# Fitting a nanobody to the helical face of Csm2

How do you grip a surface crowded with charge? This site on the CRISPR system Cms protein Csm2, from Chloroflexota, is mostly helical, with acidic and basic side chains interspersed among nonpolar ones. A binder must find partners for the polar groups it buries while fitting the oily patches between them.

Target sequence: MGAVIRKRKINKGGRMSTVKEIMNADSSGKEMVTFSDAKGKELARDLKRSQIRNIFAEARKIESEWGMSSSAAMRSLNMLKPKLAYQAKRHKEVEPLRLVLVEAIDEVGNAKTEGEREQKFQRFMDLFESILAYHRFHGGN

Starting nanobody (VHH): QVQLQESGGGLVQPGGSLRLSCAASGTINYGGSRGWYRQAPGKERELVASILPLDLKIYAESVEGRFTISRDNVKNTLYLQMNSLKPEDTAMYYCRDRGPSSWGQGTQVTVSS

Predicted complex (target, then binder):
């Protein structure tokens, strides 16, 4: 017995899942795609294609490192946060991307097992790749 | 876990075409992306094409317009149609299912006269 009423808070101005929800729940990927569509459109206004691709290349290096040592890759992933802060200070158009990525990286770090951490890291990569795709779709130079 | 089997590689002339297939079996998580990567000797594995949930497709700049990724969810098979092949496309091609973090064994594509 015991009915569980699930409540999903949607702020009045927002119509999207949070990054935390995408990282921890979104089993179908629908929330990730919807979020990335909106975020990619926002970023396309000012963020250059080369800027987002260069940051994604860093994430790709971390992914490659994960296959060799997950602990070393996780350290590299954590170090991406200060790199993004530096880039966003120099290039304010990076900030909306930085906020998303830092939140997703924190969720990877919050995983309780190595298996969960790997799965969340793969969600981080899918989220970032999805944003990259929609940035291009929405006319990002 | 998912098991991936690539096929369709081979030797082809410049300008030619190949179609790669990646059959998936076992437990499939449709929440993650599926894609094709390639690795030439002495180089790192690079993304060629990816298909994300809801059929969002991404291509490497070097292959855009020439390669097409698609999938058949009934057969659980991922495809890469490669047209206008160049010697630079020579590599081992791998498919990947990022949801369960799985890779195939690879299929060799060689483009030479």
């Amino acid at each position: 017995m015991g009915a569980v009423i699930r409540k999903r808070k949607i702020n009045k101005g927002g119509r999207m899942s949070t990054v935390k929800e995408i990282m921890n729940a979104d089993s179908s990927g629908k929330e990730m795609v919807t979020f990335s569509d909106a975020k990619g459109k926002e970023l396309a206004r000012d963020l250059k294609r080369s800027q987002i691709r260069n940051i994604f290349a860093e994430a790709r290096k971390i992914e490659s490192e994960w296959g060799m040592s997950s602990s070393a890759a996780m350290r590299s992933l954590n170090m991406l946060k200060p790199k993004l802060a530096y880039q966003a200070k120099r290039h304010k158009e990076v900030e909306p991307l930085r906020l998303v990525l830092v939140e997703a990286i924190d969720e990877v770090g919050n995983a309780k097992t190595e298996g969960e951490r790997e799965q969340k890291f793969q969600r981080f990569m899918d989220l970032f790749e999805s944003i990259l795709a929609y940035h291009r779709f929405h006319g990002g130079n | 876990q998912v098991q991936l089997q690539e096929s369709g590689g081979g030797l082809v002339q410049p300008g030619g075409s190949l179609r790669l297939s990646c059959a998936a079996s076992g437990t499939i998580n449709y929440g993650g992306s599926r894609g094709w990567y390639r690795q030439a000797p002495g180089k790192e594995r690079e993304l060629v094409a990816s298909i994300l949930p809801l059929d969002l497709k991404i291509y490497a700049e070097s292959v855009e317009g020439r390669f097409t990724i698609s999938r058949d969810n009934v057969k659980n098979t991922l495809y890469l149609q490669m047209n206008s092949l160049k010697p630079e496309d020579t590599a081992m091609y791998y498919c990947r299912d990022r949801g369960p973090s799985s890779w195939g064994q690879g299929t060799q594509v060689t483009v030479s006269s």

All structures and binding effects here are predictions from computer models, not measurements. Numbering runs sequentially along each chain rather than following an antibody scheme. Each step mutates the reference, the best nanobody so far.

## The CDR loops against the helices

Problem 1. What does S33G, in CDR1, do?

Solution. The predicted effect is negative. S33 hydrogen-bonds to target D126 through both backbone and side chain. Glycine removes the hydroxyl and may loosen the loop, and the variant has no reliable pose.

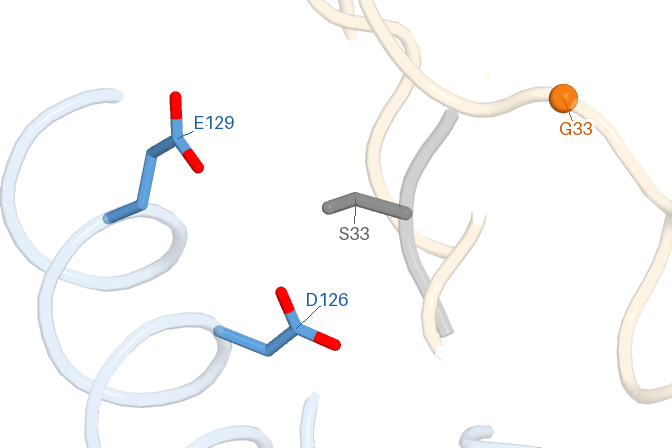
S33G overlaid on the earlier pose near D126 and E129, with the old side chain gray, the new orange and target residues blue. Each close-up shows one of several predicted models, with close polar atoms joined by dashes; only those that persist from model to model count as bonds in the text.

Problem 2. How does L52S, in CDR2, fare?

Solution. It is expected to hurt. L52 rests against target S130, and small, polar serine probably cannot fill that space. The modelled pose becomes uncertain.

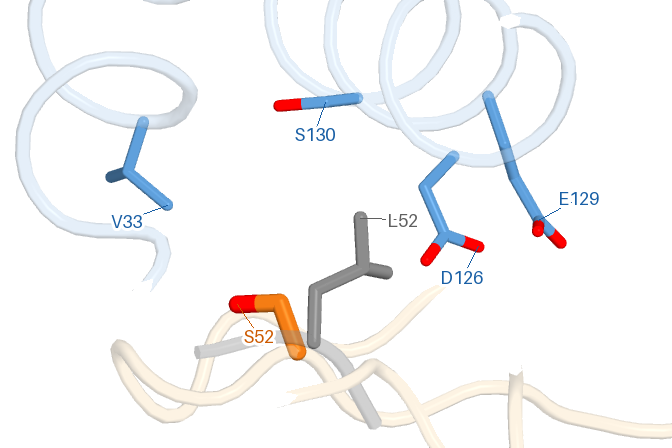
L52S overlaid on the earlier pose, near target V33, D126, E129 and S130.

Problem 3. What follows from L56V, also in CDR2?

Solution. The predicted effect is negative. L56 lies against target A133 and Y134. Valine is nonpolar too, but shorter and differently branched. With no dependable pose, a poorer fit is only an inference.

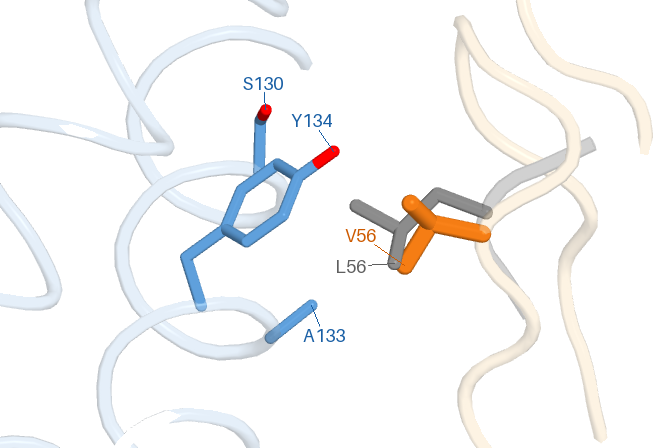
L56V overlaid on the earlier pose, near target S130, A133 and Y134.

Problem 4. What about P100S, in CDR3?

Solution. This is expected to help, and it joins the reference. Neither residue keeps a steady hold on the target, so contacts do not explain the gain. Removing proline's ring might let the loop settle differently.

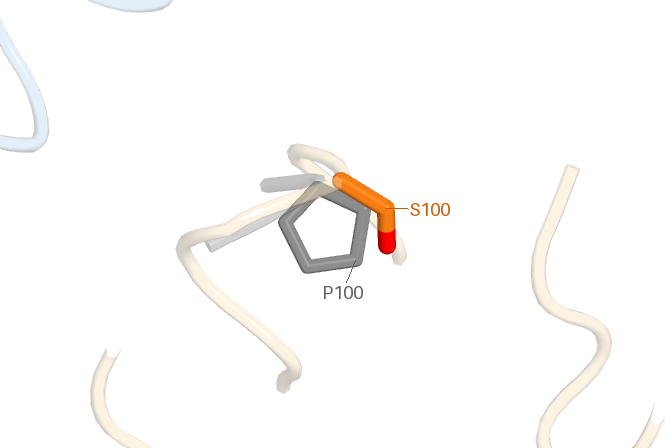
P100S, with no target residue near enough to draw.

Problem 5. How does the CDR2 mutation L52I compare?

Solution. Its predicted effect is negative. In the new reference, L52 meets target E129 and S130, whereas isoleucine keeps only S130. The two are isomers, which points to shape as the cause.

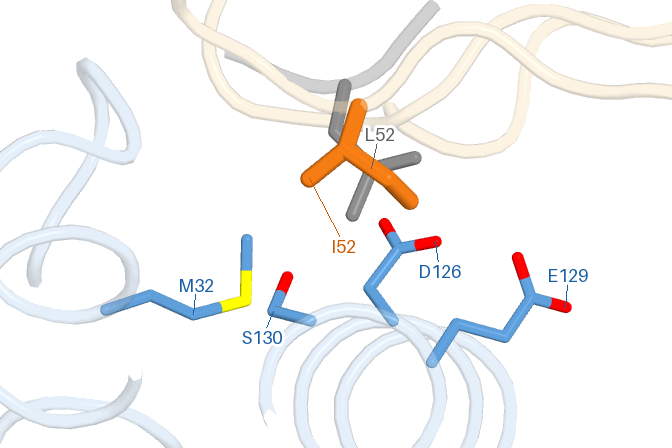
L52I beside target M32, D126, E129 and S130.

Problem 6. And L52V?

Solution. Valine is expected to hurt badly, and its placement is uncertain. Serine, isoleucine and valine all trail leucine, perhaps because none reproduces its reach across target E129 and S130.

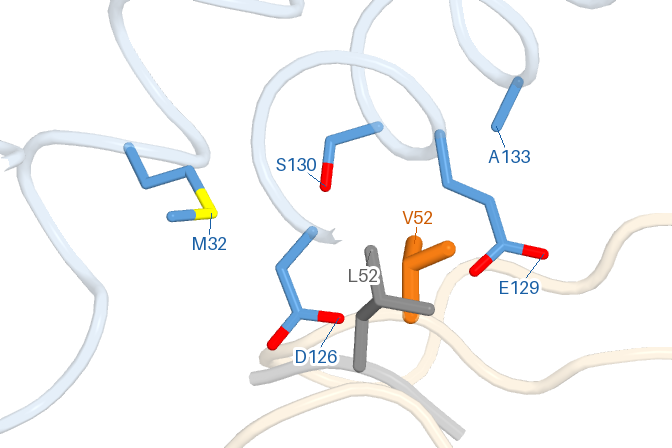
L52V near target M32, D126, E129, S130 and A133.

Problem 7. What does L56I do in CDR2?

Solution. The prediction is negative. L56 now spans target S130, A133 and Y134, while the isoleucine variant finds no trustworthy pose. As with valine, branching next to the backbone may suit this patch poorly.

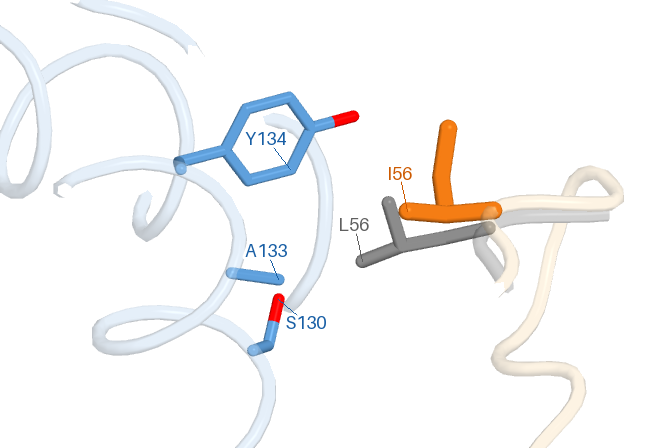
L56I near target S130, A133 and Y134.

Problem 8. How does S33G fare in CDR1 with P100S present?

Solution. The predicted effect is strongly negative. The reference still hydrogen-bonds from S33 to target D126, and glycine again leaves the pose unresolved. Both backgrounds suggest that this serine anchors the loop.

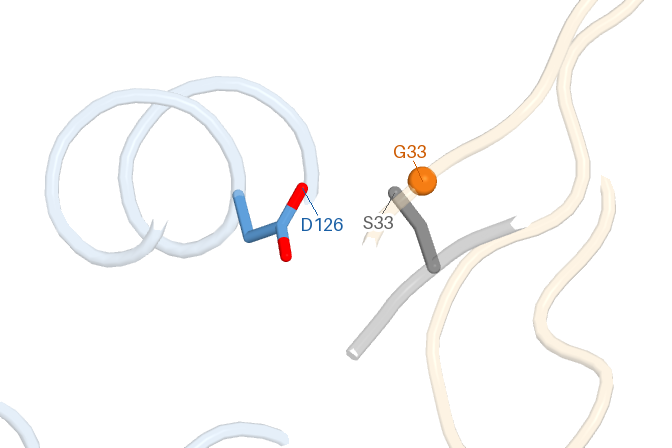
S33G near target D126.

Problem 9. What happens with L56R in CDR2?

Solution. Expect it to hurt considerably. A long, charged side chain replaces the leucine on target S130, A133 and Y134. That uncharged patch probably offers arginine little, though no convincing pose emerges to show it.

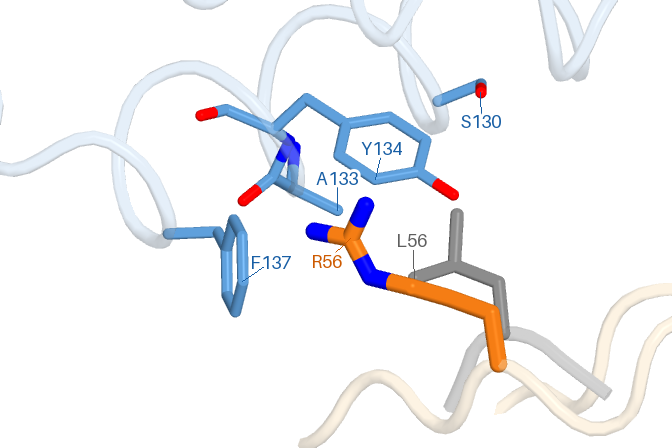
L56R overlaid on the earlier pose, near target S130, A133, Y134 and F137.

## The end of CDR3

Problem 10. What is the effect of S101G?

Solution. It is predicted to be negative. In the reference, S101 only grazes target E118 and Q122. Glycine has no lasting contact, so even that light touch may be worth something.

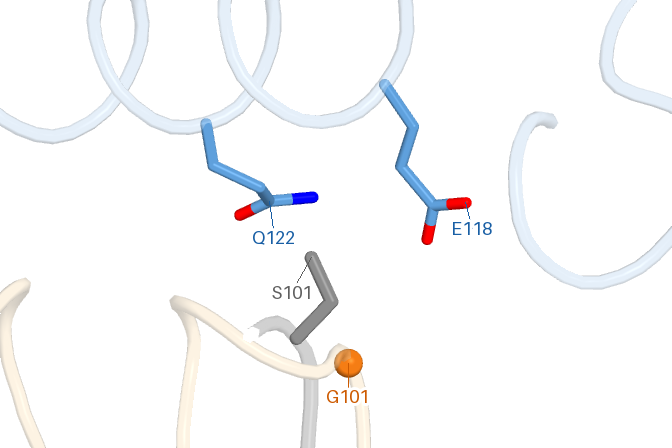
S101G near target E118 and Q122.

Problem 11. What is the effect of S101D?

Solution. It is expected to hurt a great deal. Aspartate would bring a negative charge near target E118, making repulsion a plausible cause, but the pose is too uncertain to confirm this.

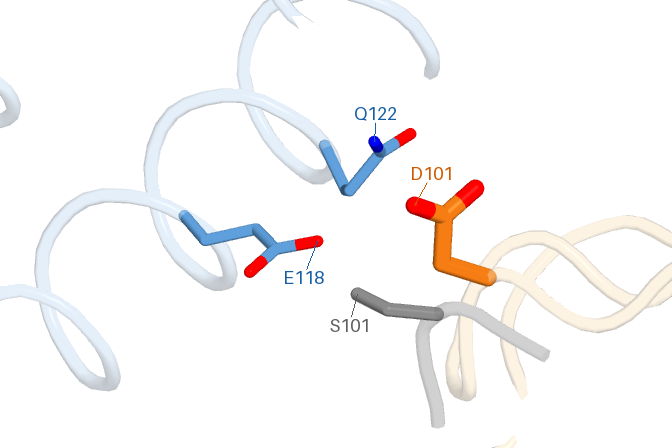
S101D near target E118 and Q122.

Problem 12. What is the effect of S101L?

Solution. The predicted effect is positive, so L101 enters the reference. Where serine brushed the surface, leucine packs against target E118, Q119 and Q122. These polar residues have hydrocarbon stems, which leucine can probably cover without adding charge.

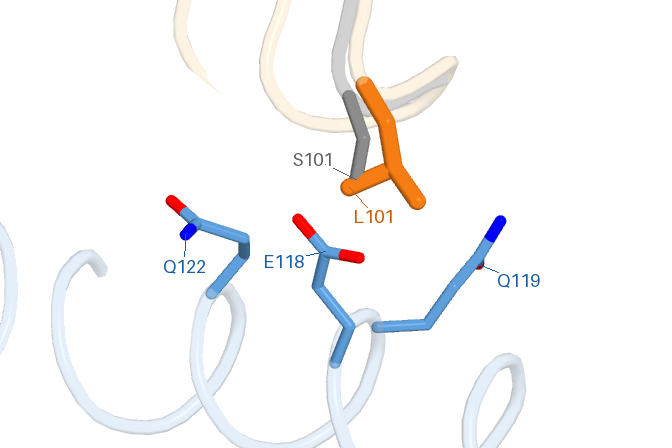
S101L beside target E118, Q119 and Q122.

## The charged centre and its neighbours

Problem 13. How does I58F, in CDR2, fare?

Solution. It is expected to help greatly and is carried forward. Isoleucine lay on target E129 and A133, but phenylalanine reaches target F56 and L132, natural partners for an aromatic ring.

The surroundings shift too. In the binder's framework, Y37 packs against target R60, the R45 backbone hydrogen-bonds to that arginine, and L47 meets target F56. Binder L52 leaves target S130, and binder R98 no longer sits close to the like charge of R60. The gain may reflect this whole rearrangement.

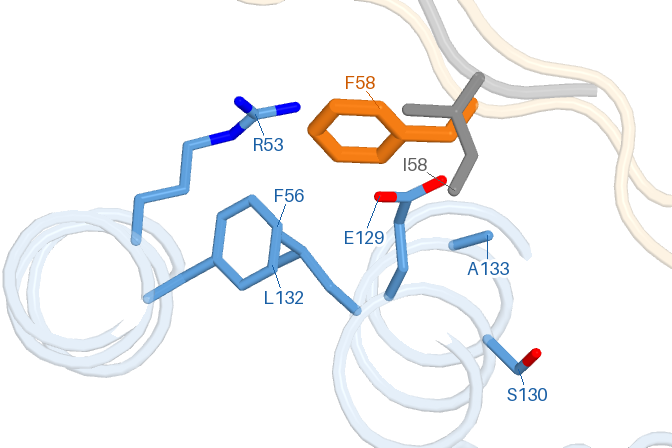
I58F among target R53, F56, E129, S130, L132 and A133.

Problem 14. What does R98Q do in CDR3?

Solution. The predicted effect is sharply negative. R98 forms salt bridges with target E63, D126 and E129, hydrogen-bonds to Q122, and packs on Q122 and M125. Neutral glutamine keeps only Q122, and the framework contacts gained with I58F disappear. The acidic cluster seems to need a long, positive partner.

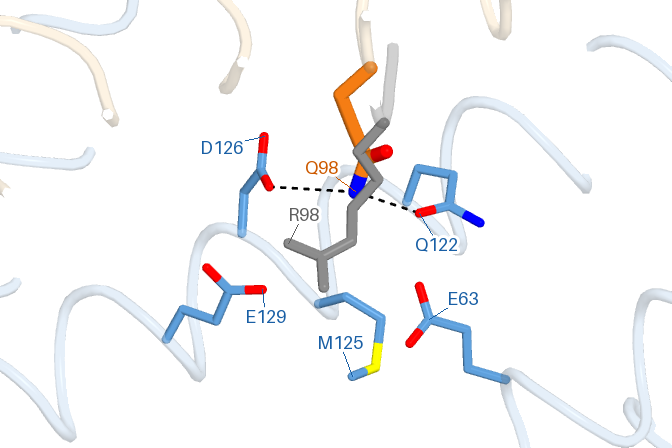
R98Q among target E63, Q122, M125, D126 and E129.

Problem 15. What about Y59R, in CDR2?

Solution. The predicted effect is about neutral, and the reference keeps tyrosine. The backbone hydrogen bond from Y59 to target R53 goes, arginine finds no steady partner, and binder F58 loses target F56. The contacts do not explain why these losses cost so little.

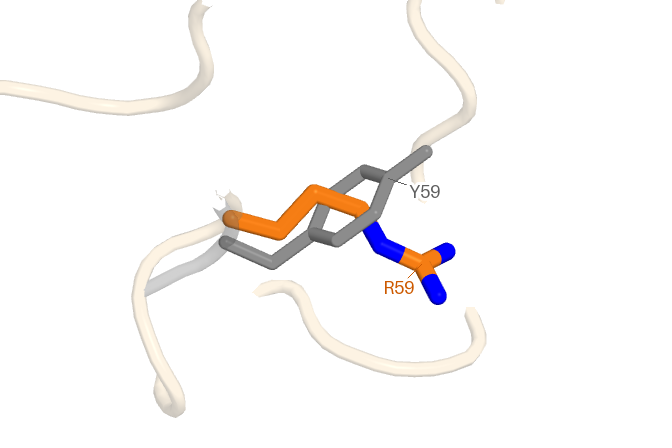
Y59R, with no target residue near enough to draw.

## The CDR1 and CDR2 flanks

Problem 16. How does G32Y, in CDR1, compare?

Solution. It is expected to help and becomes part of the reference. Glycine scarcely reaches target D126, whereas tyrosine lies against target Q119, Q122 and R123. Its broad ring probably covers their long side chains, while its hydroxyl tolerates polar surroundings.

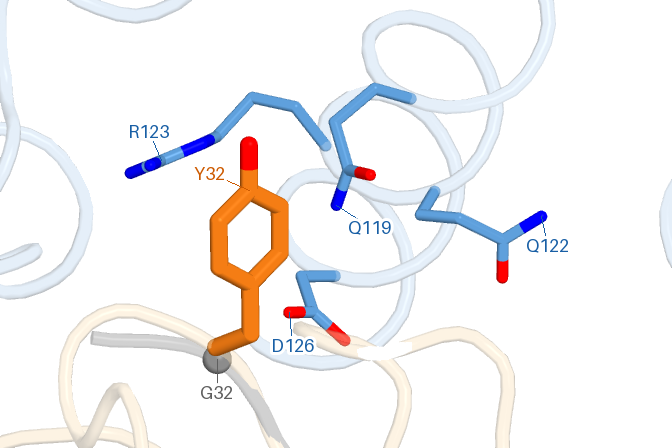
G32Y beside target Q119, Q122, R123 and D126.

Problem 17. What does S33Y do next door?

Solution. Its predicted effect is strongly negative. Serine's hydrogen bonds to target D126 give way to glancing contact with D126 and E129. Binder Y32 also loses target Q119 and Q122, and binder R45 loses its bond to target R60. Taken with glycine, this suggests the position needs a hydroxyl close to the backbone.

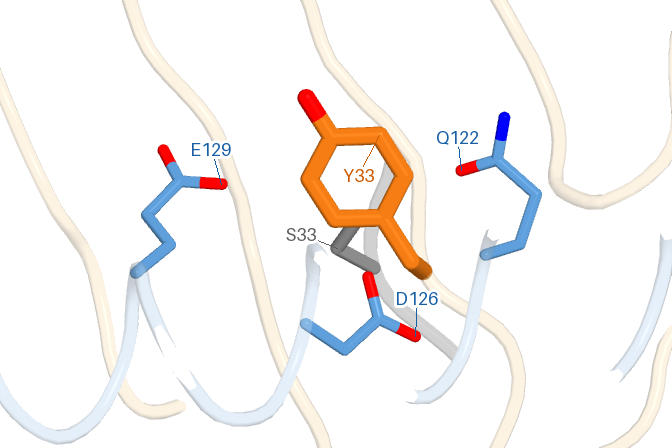
S33Y near target Q122, D126 and E129.

Problem 18. How does L56E, in CDR2, fare?

Solution. It is expected to hurt severely. Glutamate hydrogen-bonds to target Y134 and packs against it, but gives up leucine's contacts with S130 and A133. Binder L52 also slips off target D126. The new bond apparently cannot repay the lost packing and the cost of placing a charge here.

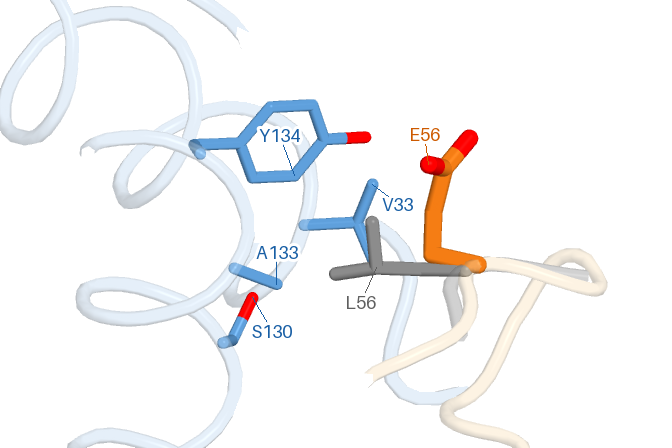
L56E near target V33, S130, A133 and Y134.

## What this target wants

The best design carries G32Y, I58F, P100S and S101L. Its modelled interface is confident, and it is predicted to bind far better than the start.

Final nanobody: QVQLQESGGGLVQPGGSLRLSCAASGTINYGYSRGWYRQAPGKERELVASILPLDLKFYAESVEGRFTISRDNVKNTLYLQMNSLKPEDTAMYYCRDRGSLSWGQGTQVTVSS

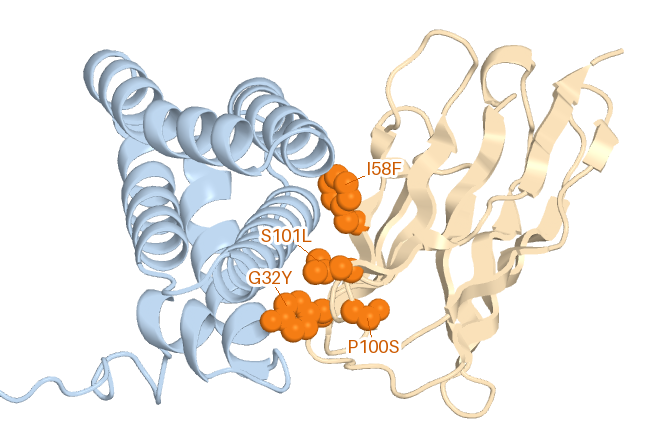
The final complex, with the target pale blue, the binder pale orange and the changed side chains as orange spheres.

At the acidic centre, the predictions favor binder R98 bridging target E63, D126 and E129, with the small hydroxyl of binder S33 on D126.

Around that core, they favor well-fitted, uncharged side chains. Binder F58 supplies a ring for target F56 and L132, L52 lies on target D126 and E129, and L56 covers target S130, A133 and Y134. Binder Y32 and L101 add bulk along the target helix from E118 to R123. Serine is preferred to proline at binder position 100, for reasons the contacts leave open.

Binder P53 and L54 also pack around target V33, while framework E61 pairs with target R49 and R53, and framework E64 with target R136. No step tests these positions.

In the binder, the predictions argue against removing the charge at 98, putting glycine or tyrosine at 33, or placing glycine or aspartate at 101. They also disfavor charge at 56 and replacing leucine at 52 or 56, even with close relatives such as isoleucine and valine.